# Side-chain replacements in a nanobody against an importin N-terminal domain protein

The starting design is a nanobody (VHH) for which the model finds no reliable docked position. Its target is an importin N-terminal domain-containing protein from fabid plants, possibly represented here by a single domain. All structures and binding changes below are computer predictions, not laboratory measurements.

Target: MAAEKLRDLSQPIDVALLDATVAAFYGTGSKEERTAADQILRDLQNNPDMWLQVMHILQNTKNLNTKFFALQVLERVIKYRWNALPME

Starting design: EVQLVESGGGLVQPGGSLRLSCAASGFTFSFAITAWFRQAPGKEREGVSGIVSDLGLSYYADSVKGRFTISSDNAKNTVYLQMNSLRPEDTAVYYCARGRLEDLLRGSFDKSAYWGKGTLVTVSS

Co-folded model of the target and the binder:
Amino acid sequence: MAAEKLRDLSQPIDVALLDATVAAFYGTGSKEERTAADQILRDLQNNPDMWLQVMHILQNTKNLNTKFFALQVLERVIKYRWNALPME
Amino acid sequence: EVQLVESGGGLVQPGGSLRLSCAASGFTFSFAITAWFRQAPGKEREGVSGIVSDLGLSYYADSVKGRFTISSDNAKNTVYLQMNSLRPEDTAVYYCARGRLEDLLRGSFDKSAYWGKGTLVTVSS
């Protein structure tokens, strides 16, 4: 599916495709469609490079569920970095 | 010139309250994070609370959740830490720090942020 391309973080994430994937997860489509979207979103949240995309996503989406997704990623990274500050 | 000035520290009885202020000037970057750290004698500096007002995000160390509240007044360029139900273990020098959110995310905040001189909070009976 086109949403599989979201897993490639070597380029700025395609925000329109991300919006569509988030909409599929929250939509009324088949269980298979919602499960596939969920797995992609979970893979993104668990990718250690995802924080690089958060600012780009927040600046380019108008979808509230997509903003919520990006803020969840950001919160996890802040929690991790926060516990490391001010580590020498 | 960039400046951070903390105020509001002092001596307070256990169970009491204090409000710390961090007045900022000279900052021009967006997505700033402003954070409070504290260091008690003989201990490493630890994060207490932080706020990214542009994003409506705040964070609290587990030891202060429910007792401390961070807030901002963007018109005054000031971040506040309301400290309630204070305990002797909250005794420390409290530092305000401000920097780019991107620097926090990449792990360089400690070196790239601007730090205040600190304000002493003493909680004793």
């Amino acid at each position: 599916m086109a949403a599989e391309k979201l897993r490639d973080l070597s380029q700025p994430i395609d925000v329109a495709l991300l919006d569509a994937t988030v909409a599929a997860f929250y939509g009324t489509g088949s269980k298979e469609e919602r499960t596939a979207a969920d797995q992609i979103l979970r893979d993104l949240q668990n990718n250690p490079d995802m924080w690089l995309q958060v600012m780009h996503i927040l600046q380019n989406t108008k979808n509230l569920n997509t903003k919520f997704f990006a803020l969840q990623v950001l919160e996890r990274v802040i929690k991790y970095r926060w516990n490391a500050l001010p580590m020498e | 010139e960039v400046q951070l000035v903390e105020s509001g520290g002092g001596l307070v009885q256990p169970g009491g309250s204090l409000r710390l202020s961090c007045a900022a000037s000279g900052f021009t970057f967006s997505f700033a994070i402003t954070a409070w750290f504290r260091q008690a004698p003989g201990k490493e500096r630890e994060g207490v609370s932080g706020i990214v007002s542009d994003l409506g995000l705040s964070y609290y160390a587990d030891s202060v959740k429910g007792r401390f509240t961070i807030s901002s007044d963007n018109a005054k360029n000031t971040v506040y830490l309301q400290m309630n139900s204070l305990r002797p273990e909250d005794t420390a020098v409290y530092y305000c720090a401000r920097g780019r959110l991107e620097d926090l995310l990449r792990g360089s905040f400690d070196k790239s942020a601007y730090w205040g001189k600190g304000t002493l909070v003493t909680v004793s009976s």

Residues are numbered sequentially along each chain, without an antibody numbering scheme. Each trial modifies the running best, initially the starting design, and is compared with it.

## Trial 1: F31L + L105V

Binder Phe31 (CDR1) and Leu105 (CDR3), neither with a known partner, become smaller hydrophobic residues. Predicted affinity is essentially unchanged. Docking remains uncertain, and the starting design stays.

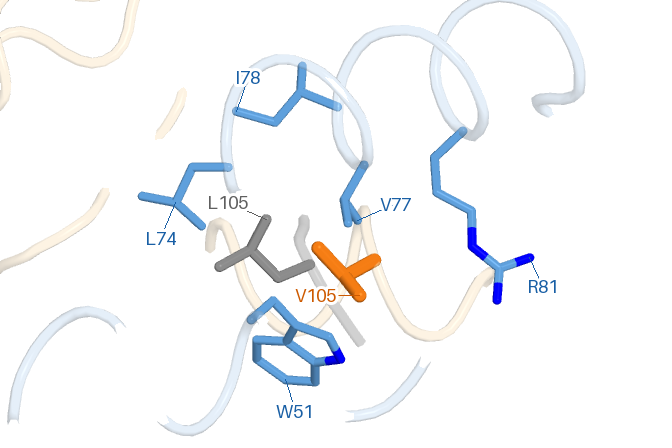
L105V near target Trp51, Leu74, Val77, Ile78 and Arg81, with the old side chain gray, the new one orange and target residues blue. Only one of the repeated predictions is pictured each time, with dashes for its possible hydrogen bonds; the text counts only contacts that most of the models share.

## Trial 2: L55V

Binder Leu55 in CDR2, also without assignable contacts, is shortened to valine. The variant ranks about level and is dropped. It still has no dependable placement to interpret.

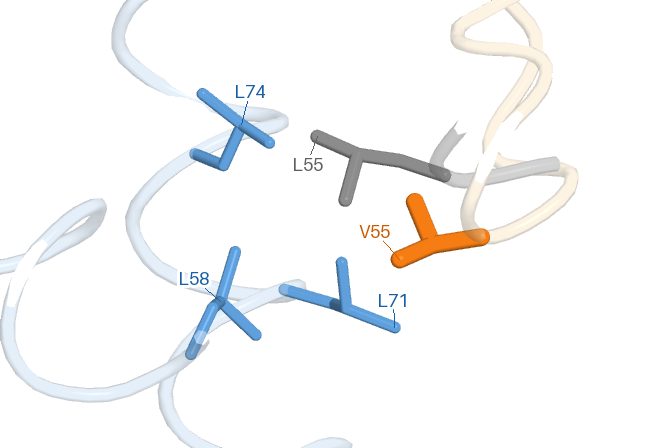
L55V with target Leu58, Leu71 and Leu74.

## Trial 3: L105D

Aspartate puts a negative charge in place of binder Leu105, whose contacts are undefined. By the model, this variant is less likely to bind, and it is discarded. Lost hydrophobic surface may matter, but no reliable structure confirms this.

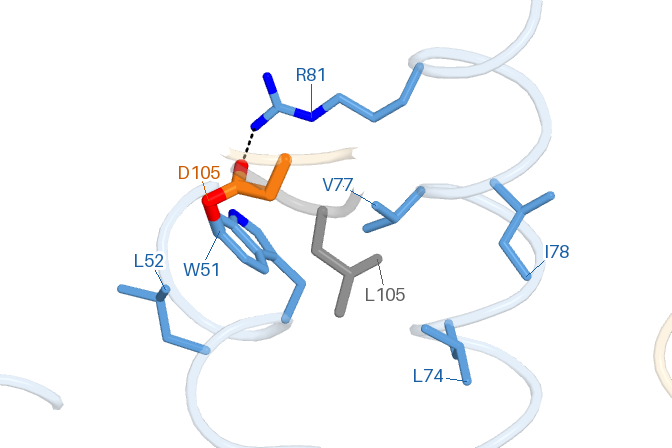
L105D with target Trp51, Leu74, Val77, Ile78 and Arg81.

## Trial 4: I33M

Binder Ile33 in CDR1, with no established partner, becomes methionine. The replacement is predicted to strengthen binding and gives a new running best. The nanobody now docks with Met33 against target Trp82. A longer, flexible side chain plausibly reaches the indole ring more easily than branched isoleucine.

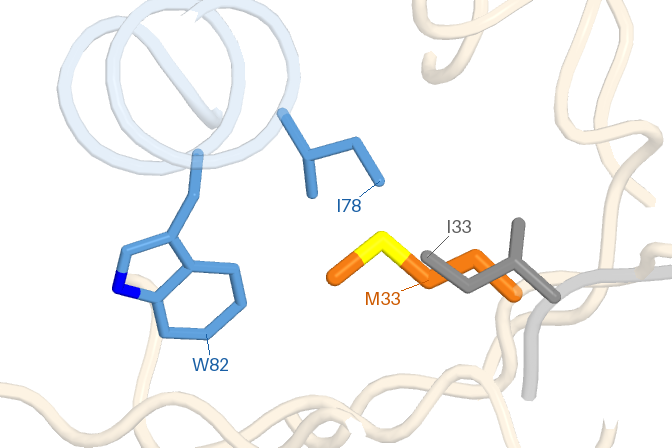
I33M with target Ile78 and Trp82.

## Trial 5: Y59I + F109P

Two binder aromatics are replaced: Tyr59 (CDR2), which lies against target Ile78, Lys79 and Trp82, and Phe109 (CDR3), which rests on target Leu85. The result is a large predicted gain, and both replacements are carried forward.

Ile59 keeps the tyrosine's partners and adds target Glu75, while Pro109 makes no persistent contact. Binder Met33 gains target Ile78, binder Phe37 moves from target Pro86 to Trp82, and the backbone of binder Gly47 hydrogen-bonds to target Asn83. Binder Leu104 and Leu105 lose packing on target Arg81 and Leu74, respectively. Removing bulk may let the nanobody reseat against the helix, though neither replacement can be credited alone.

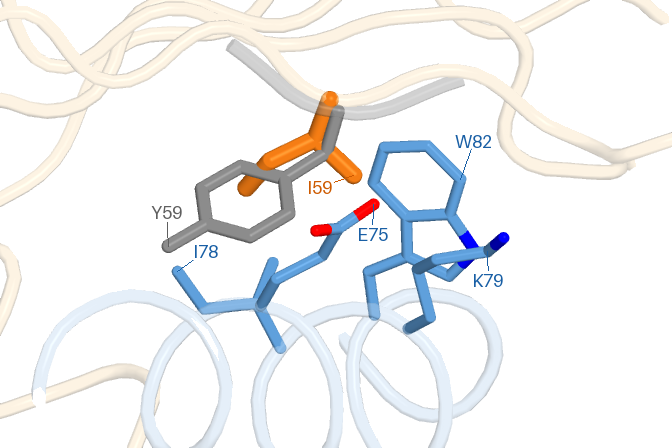
Y59I with target Glu75, Ile78, Lys79 and Trp82, the old binder superimposed on the new pose.

## Trial 6: F31L + S58T

Binder Phe31, which touches target Met55, becomes leucine, and Ser58 (CDR2), which has no steady partner, becomes threonine. Predicted affinity hardly moves, so neither is kept. Leu31 retains the methionine contact, suggesting that it needs no aromatic ring. Thr58 stays unengaged, while binder Leu55 gains target Leu71.

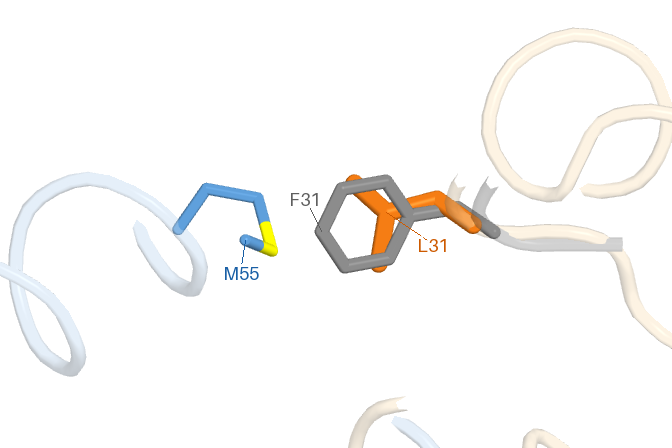
F31L with target Met55.

## Trial 7: L104F

Binder Leu104 in CDR3, resting on target Leu85, is enlarged to phenylalanine. The variant ranks far lower and is set aside. Phe104 meets the same leucine, so the contacts do not explain the drop.

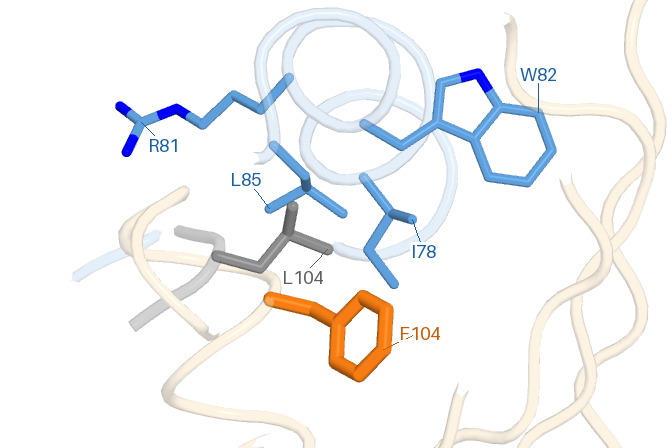
L104F with target Ile78, Arg81, Trp82 and Leu85.

## Trial 8: L105F + D110E

Binder Leu105 packs against target Trp51, Val77 and Ile78 and makes a backbone hydrogen bond to Arg81, whereas binder Asp110 (CDR3) has no lasting contact. Replacing them with phenylalanine and glutamate brings a large predicted loss, leaving the running best in place.

Phe105 touches target Trp51, Ile78 and Arg81 but lacks Val77 and the hydrogen bond. Glu110 remains unengaged. Binder Leu101 leaves target Ile78, and binder Ser112 reaches target Pro86. The ring may be too bulky for this hydrophobic patch, although D110E could contribute.

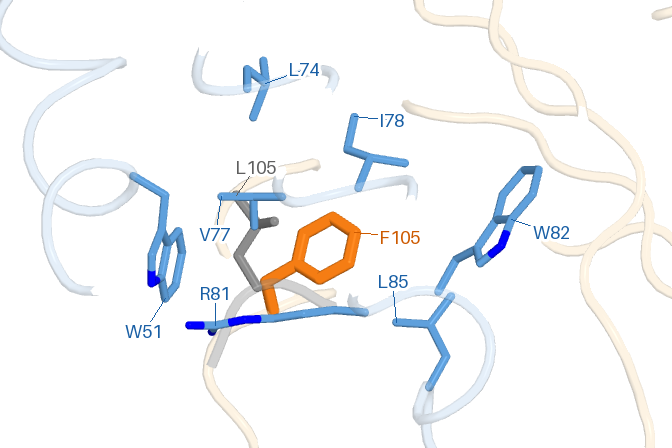
L105F with target Trp51, Leu74, Val77, Ile78 and Arg81.

## Trial 9: I59Y + L104V + P109F

Binder positions 59 and 109 return to their aromatic residues, and Leu104 shrinks to valine. Beforehand, Ile59 touches target Glu75, Ile78, Lys79 and Trp82, Leu104 touches target Leu85, and Pro109 has no stable partner. The model finds binding much less likely, and the variant is rejected. Reliable docking disappears. The design entering trial 5 docks with both aromatics, so L104V probably shares responsibility.

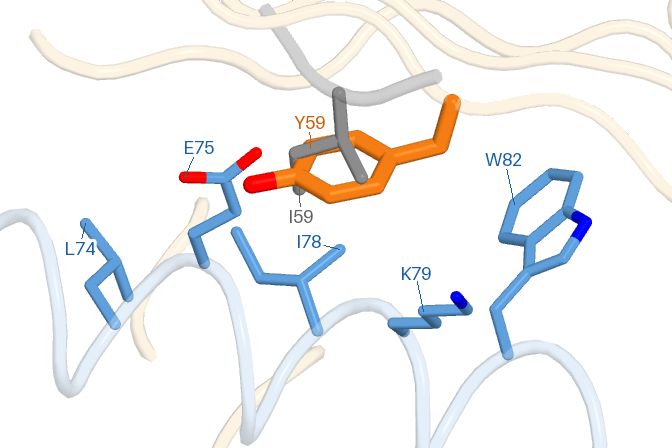
I59Y with target Glu75, Ile78, Lys79 and Trp82.

## Trial 10: F31L + L104F

These replacements alter binder Phe31, on target Met55, and binder Leu104, on target Leu85. The pair ranks about the same as the running best and is not adopted.

Both contacts persist. Binder Leu55 and Leu105 gain target Leu71 and Leu74, respectively, while binder Leu101 loses target Ile78. F31L thus offsets the predicted penalty of L104F, perhaps by letting the loops settle differently.

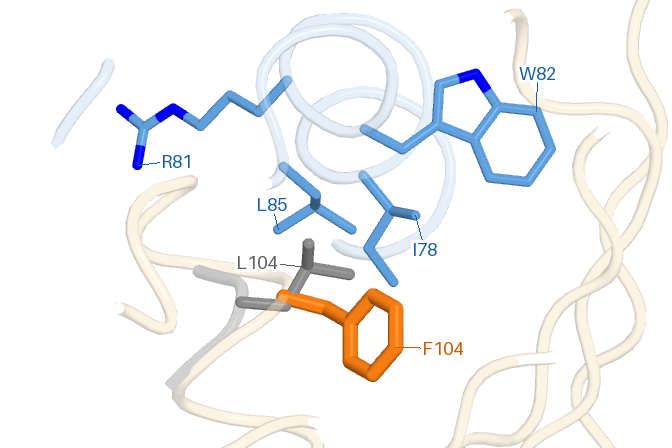
L104F with target Ile78, Arg81, Trp82 and Leu85.

## Trial 11: F31L + L104F + A113V

The same pair is joined by valine at binder position 113 in CDR3. Of the outgoing residues, Phe31 touches target Met55, and Leu104 and Ala113 both touch target Leu85. Predicted affinity is higher, and all three replacements enter the running best.

The contact changes of trial 10 recur, but binder Phe37 also releases target Leu85, and Val113 has no steady partner. Comparison with that trial attributes the gain to A113V in this background. Its effect is presumably indirect, perhaps through the shape of CDR3.

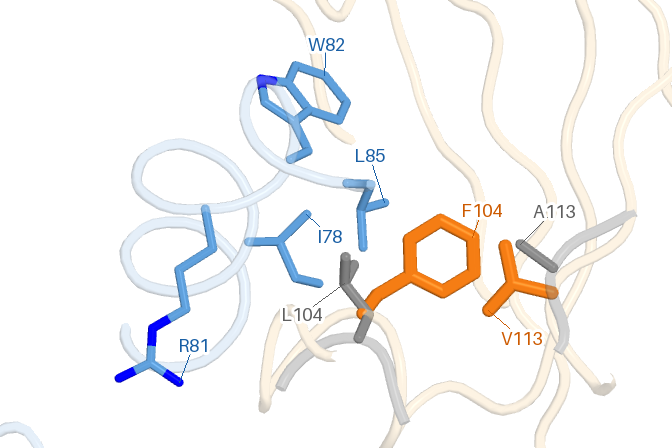
L104F + A113V with target Ile78, Arg81, Trp82 and Leu85.

## Trial 12: P109N

Binder Pro109, which only grazes target Pro86, becomes polar asparagine. No appreciable change in binding is predicted, and proline stays. Asn109 makes the same marginal contact, suggesting that proline's rigidity is not essential.

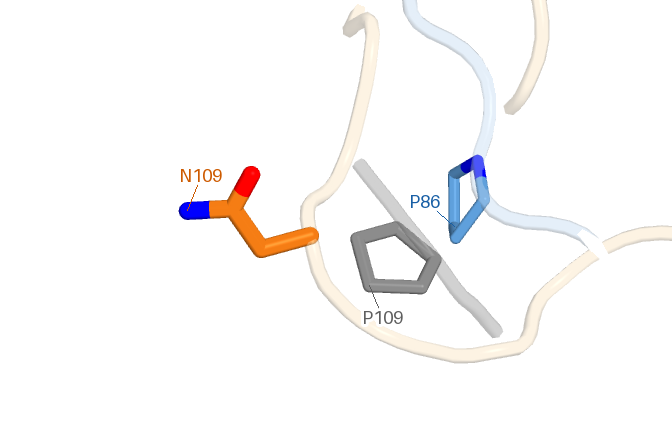
P109N with target Pro86, the old binder superimposed on the new pose.

## Trial 13: L57T

Binder Leu57 in CDR2, which packs against target Leu74, becomes threonine. This is predicted to weaken binding greatly and is not retained.

Thr57 merely brushes target Leu71 and Ile78, while binder Leu101 takes up target Leu74. Binder Leu55 loses target Met55, and binder Glu102 loses target Trp51. A short, partly polar side chain probably covers this nonpolar helix face poorly.

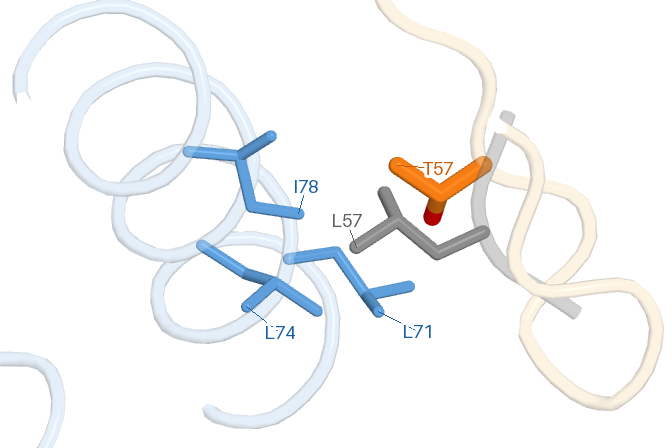
L57T with target Leu71, Leu74 and Ile78.

## Trial 14: I59Y + L105D + G107V

Three binder residues change. Ile59 contacts target Glu75, Ile78, Lys79 and Trp82. Leu105 lies among target Trp51, Leu74, Val77 and Ile78, with its backbone bonded to Arg81, and Gly107 (CDR3) skims target Arg81 and Leu85. The variant ranks far lower and is abandoned.

No dependable docking survives. Burying aspartate in a hydrophobic patch would be costly, consistent with trial 3, but the other replacements may also contribute.

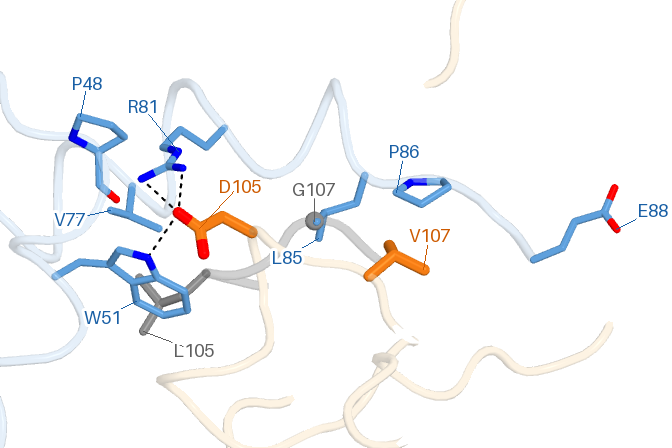
L105D + G107V with target Trp51, Val77, Arg81, Leu85 and Pro86.

## Trial 15: R106Y

Tyrosine replaces binder Arg106, a CDR3 residue lying against target Trp51. Predicted affinity falls sharply, so arginine remains.

Tyr106 still touches the tryptophan, and the backbone of binder Phe104 gains a hydrogen bond to target Arg81. However, binder Glu102 and Leu55 lose target Trp51 and Met55, respectively, as in trial 13. Arginine's flexibility or charge may help organize this edge of the interface.

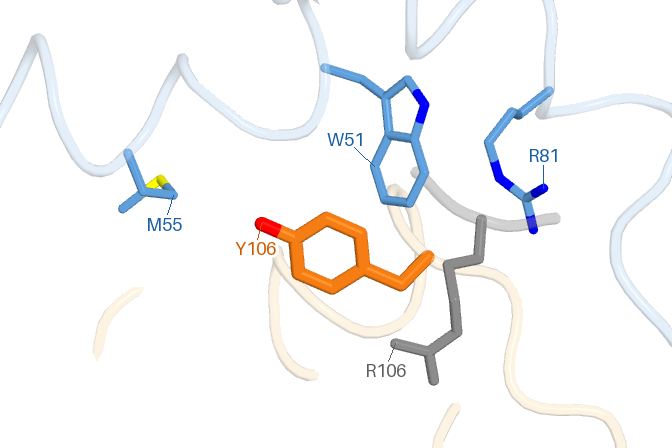
R106Y with target Trp51, Met55 and Arg81.

## Trial 16: L105I + Y114V

Isoleucine replaces binder Leu105, which contacts target Trp51, Leu74, Val77, Ile78 and Arg81. Valine replaces binder Tyr114 (CDR3), which has no consistent partner. The ranking is effectively unchanged, and the running best stands.

Ile105 loses target Leu74 and the hydrogen bond to Arg81, and Val114 remains unengaged. Binder Leu101 gains target Leu74 and Ile78, and binder Trp115 gains target Leu85, which may compensate.

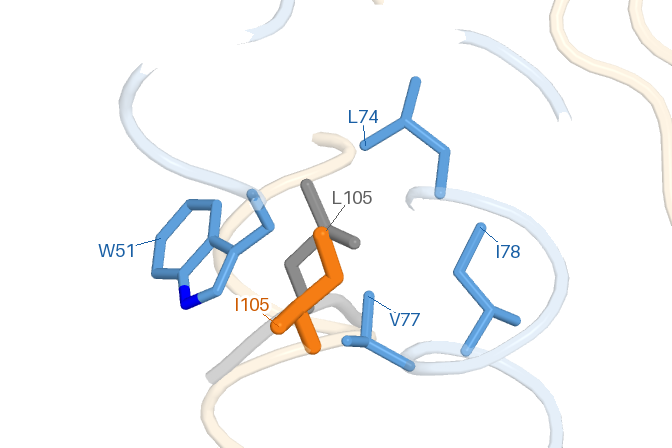
L105I with target Trp51, Leu74, Val77 and Ile78.

## The resulting design and what the target favors

The best design comes from trial 11 and carries F31L + I33M + Y59I + L104F + F109P + A113V. It ranks far above the start, with moderate confidence in its predicted interface.

Final design: EVQLVESGGGLVQPGGSLRLSCAASGFTFSLAMTAWFRQAPGKEREGVSGIVSDLGLSIYADSVKGRFTISSDNAKNTVYLQMNSLRPEDTAVYYCARGRLEDFLRGSPDKSVYWGKGTLVTVSS

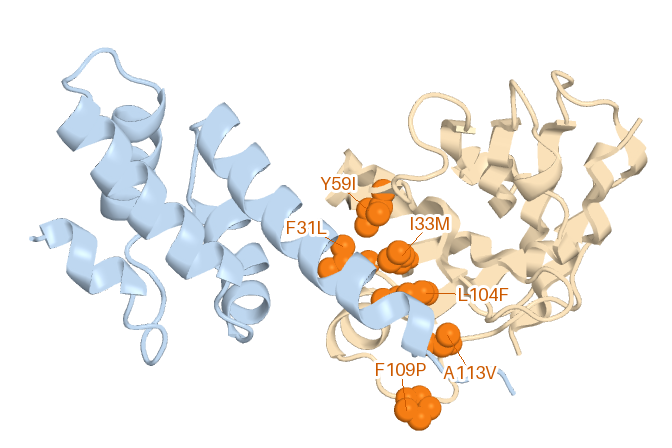
The whole final complex, with the target pale blue, the binder pale orange and side chains that differ from the start as orange spheres.

The predictions favor aliphatic side chains over the target's hydrophobic helical surface. Binder position 105 suits leucine, or possibly isoleucine, against target Trp51, Val77 and Ile78. Binder Leu57 covers target Leu74, Met33 meets target Ile78, and Ile59 spans target Glu75 to Trp82. At the edge, binder Leu31 and Leu55 meet target Met55, and arginine is preferred to tyrosine at binder position 106, beside target Trp51.

The unchanged framework adds modelled contacts whose importance is untested. Binder Phe37 packs on target Trp82, and binder Asp62 forms a salt bridge with target Lys79, although binder Lys65 places a like charge nearby. Binder Arg45 and Trp115 hydrogen-bond to the backbone of the target's Leu85–Pro86 loop and, with binder Tyr95, pack on target Met87.

The predictions argue against aspartate at binder position 105 and threonine at 57 and, less directly, against aromatics at 105 or at 59 and 109 together. Phenylalanine at 104, against target Leu85, is favored only in combination with Leu31 and Val113.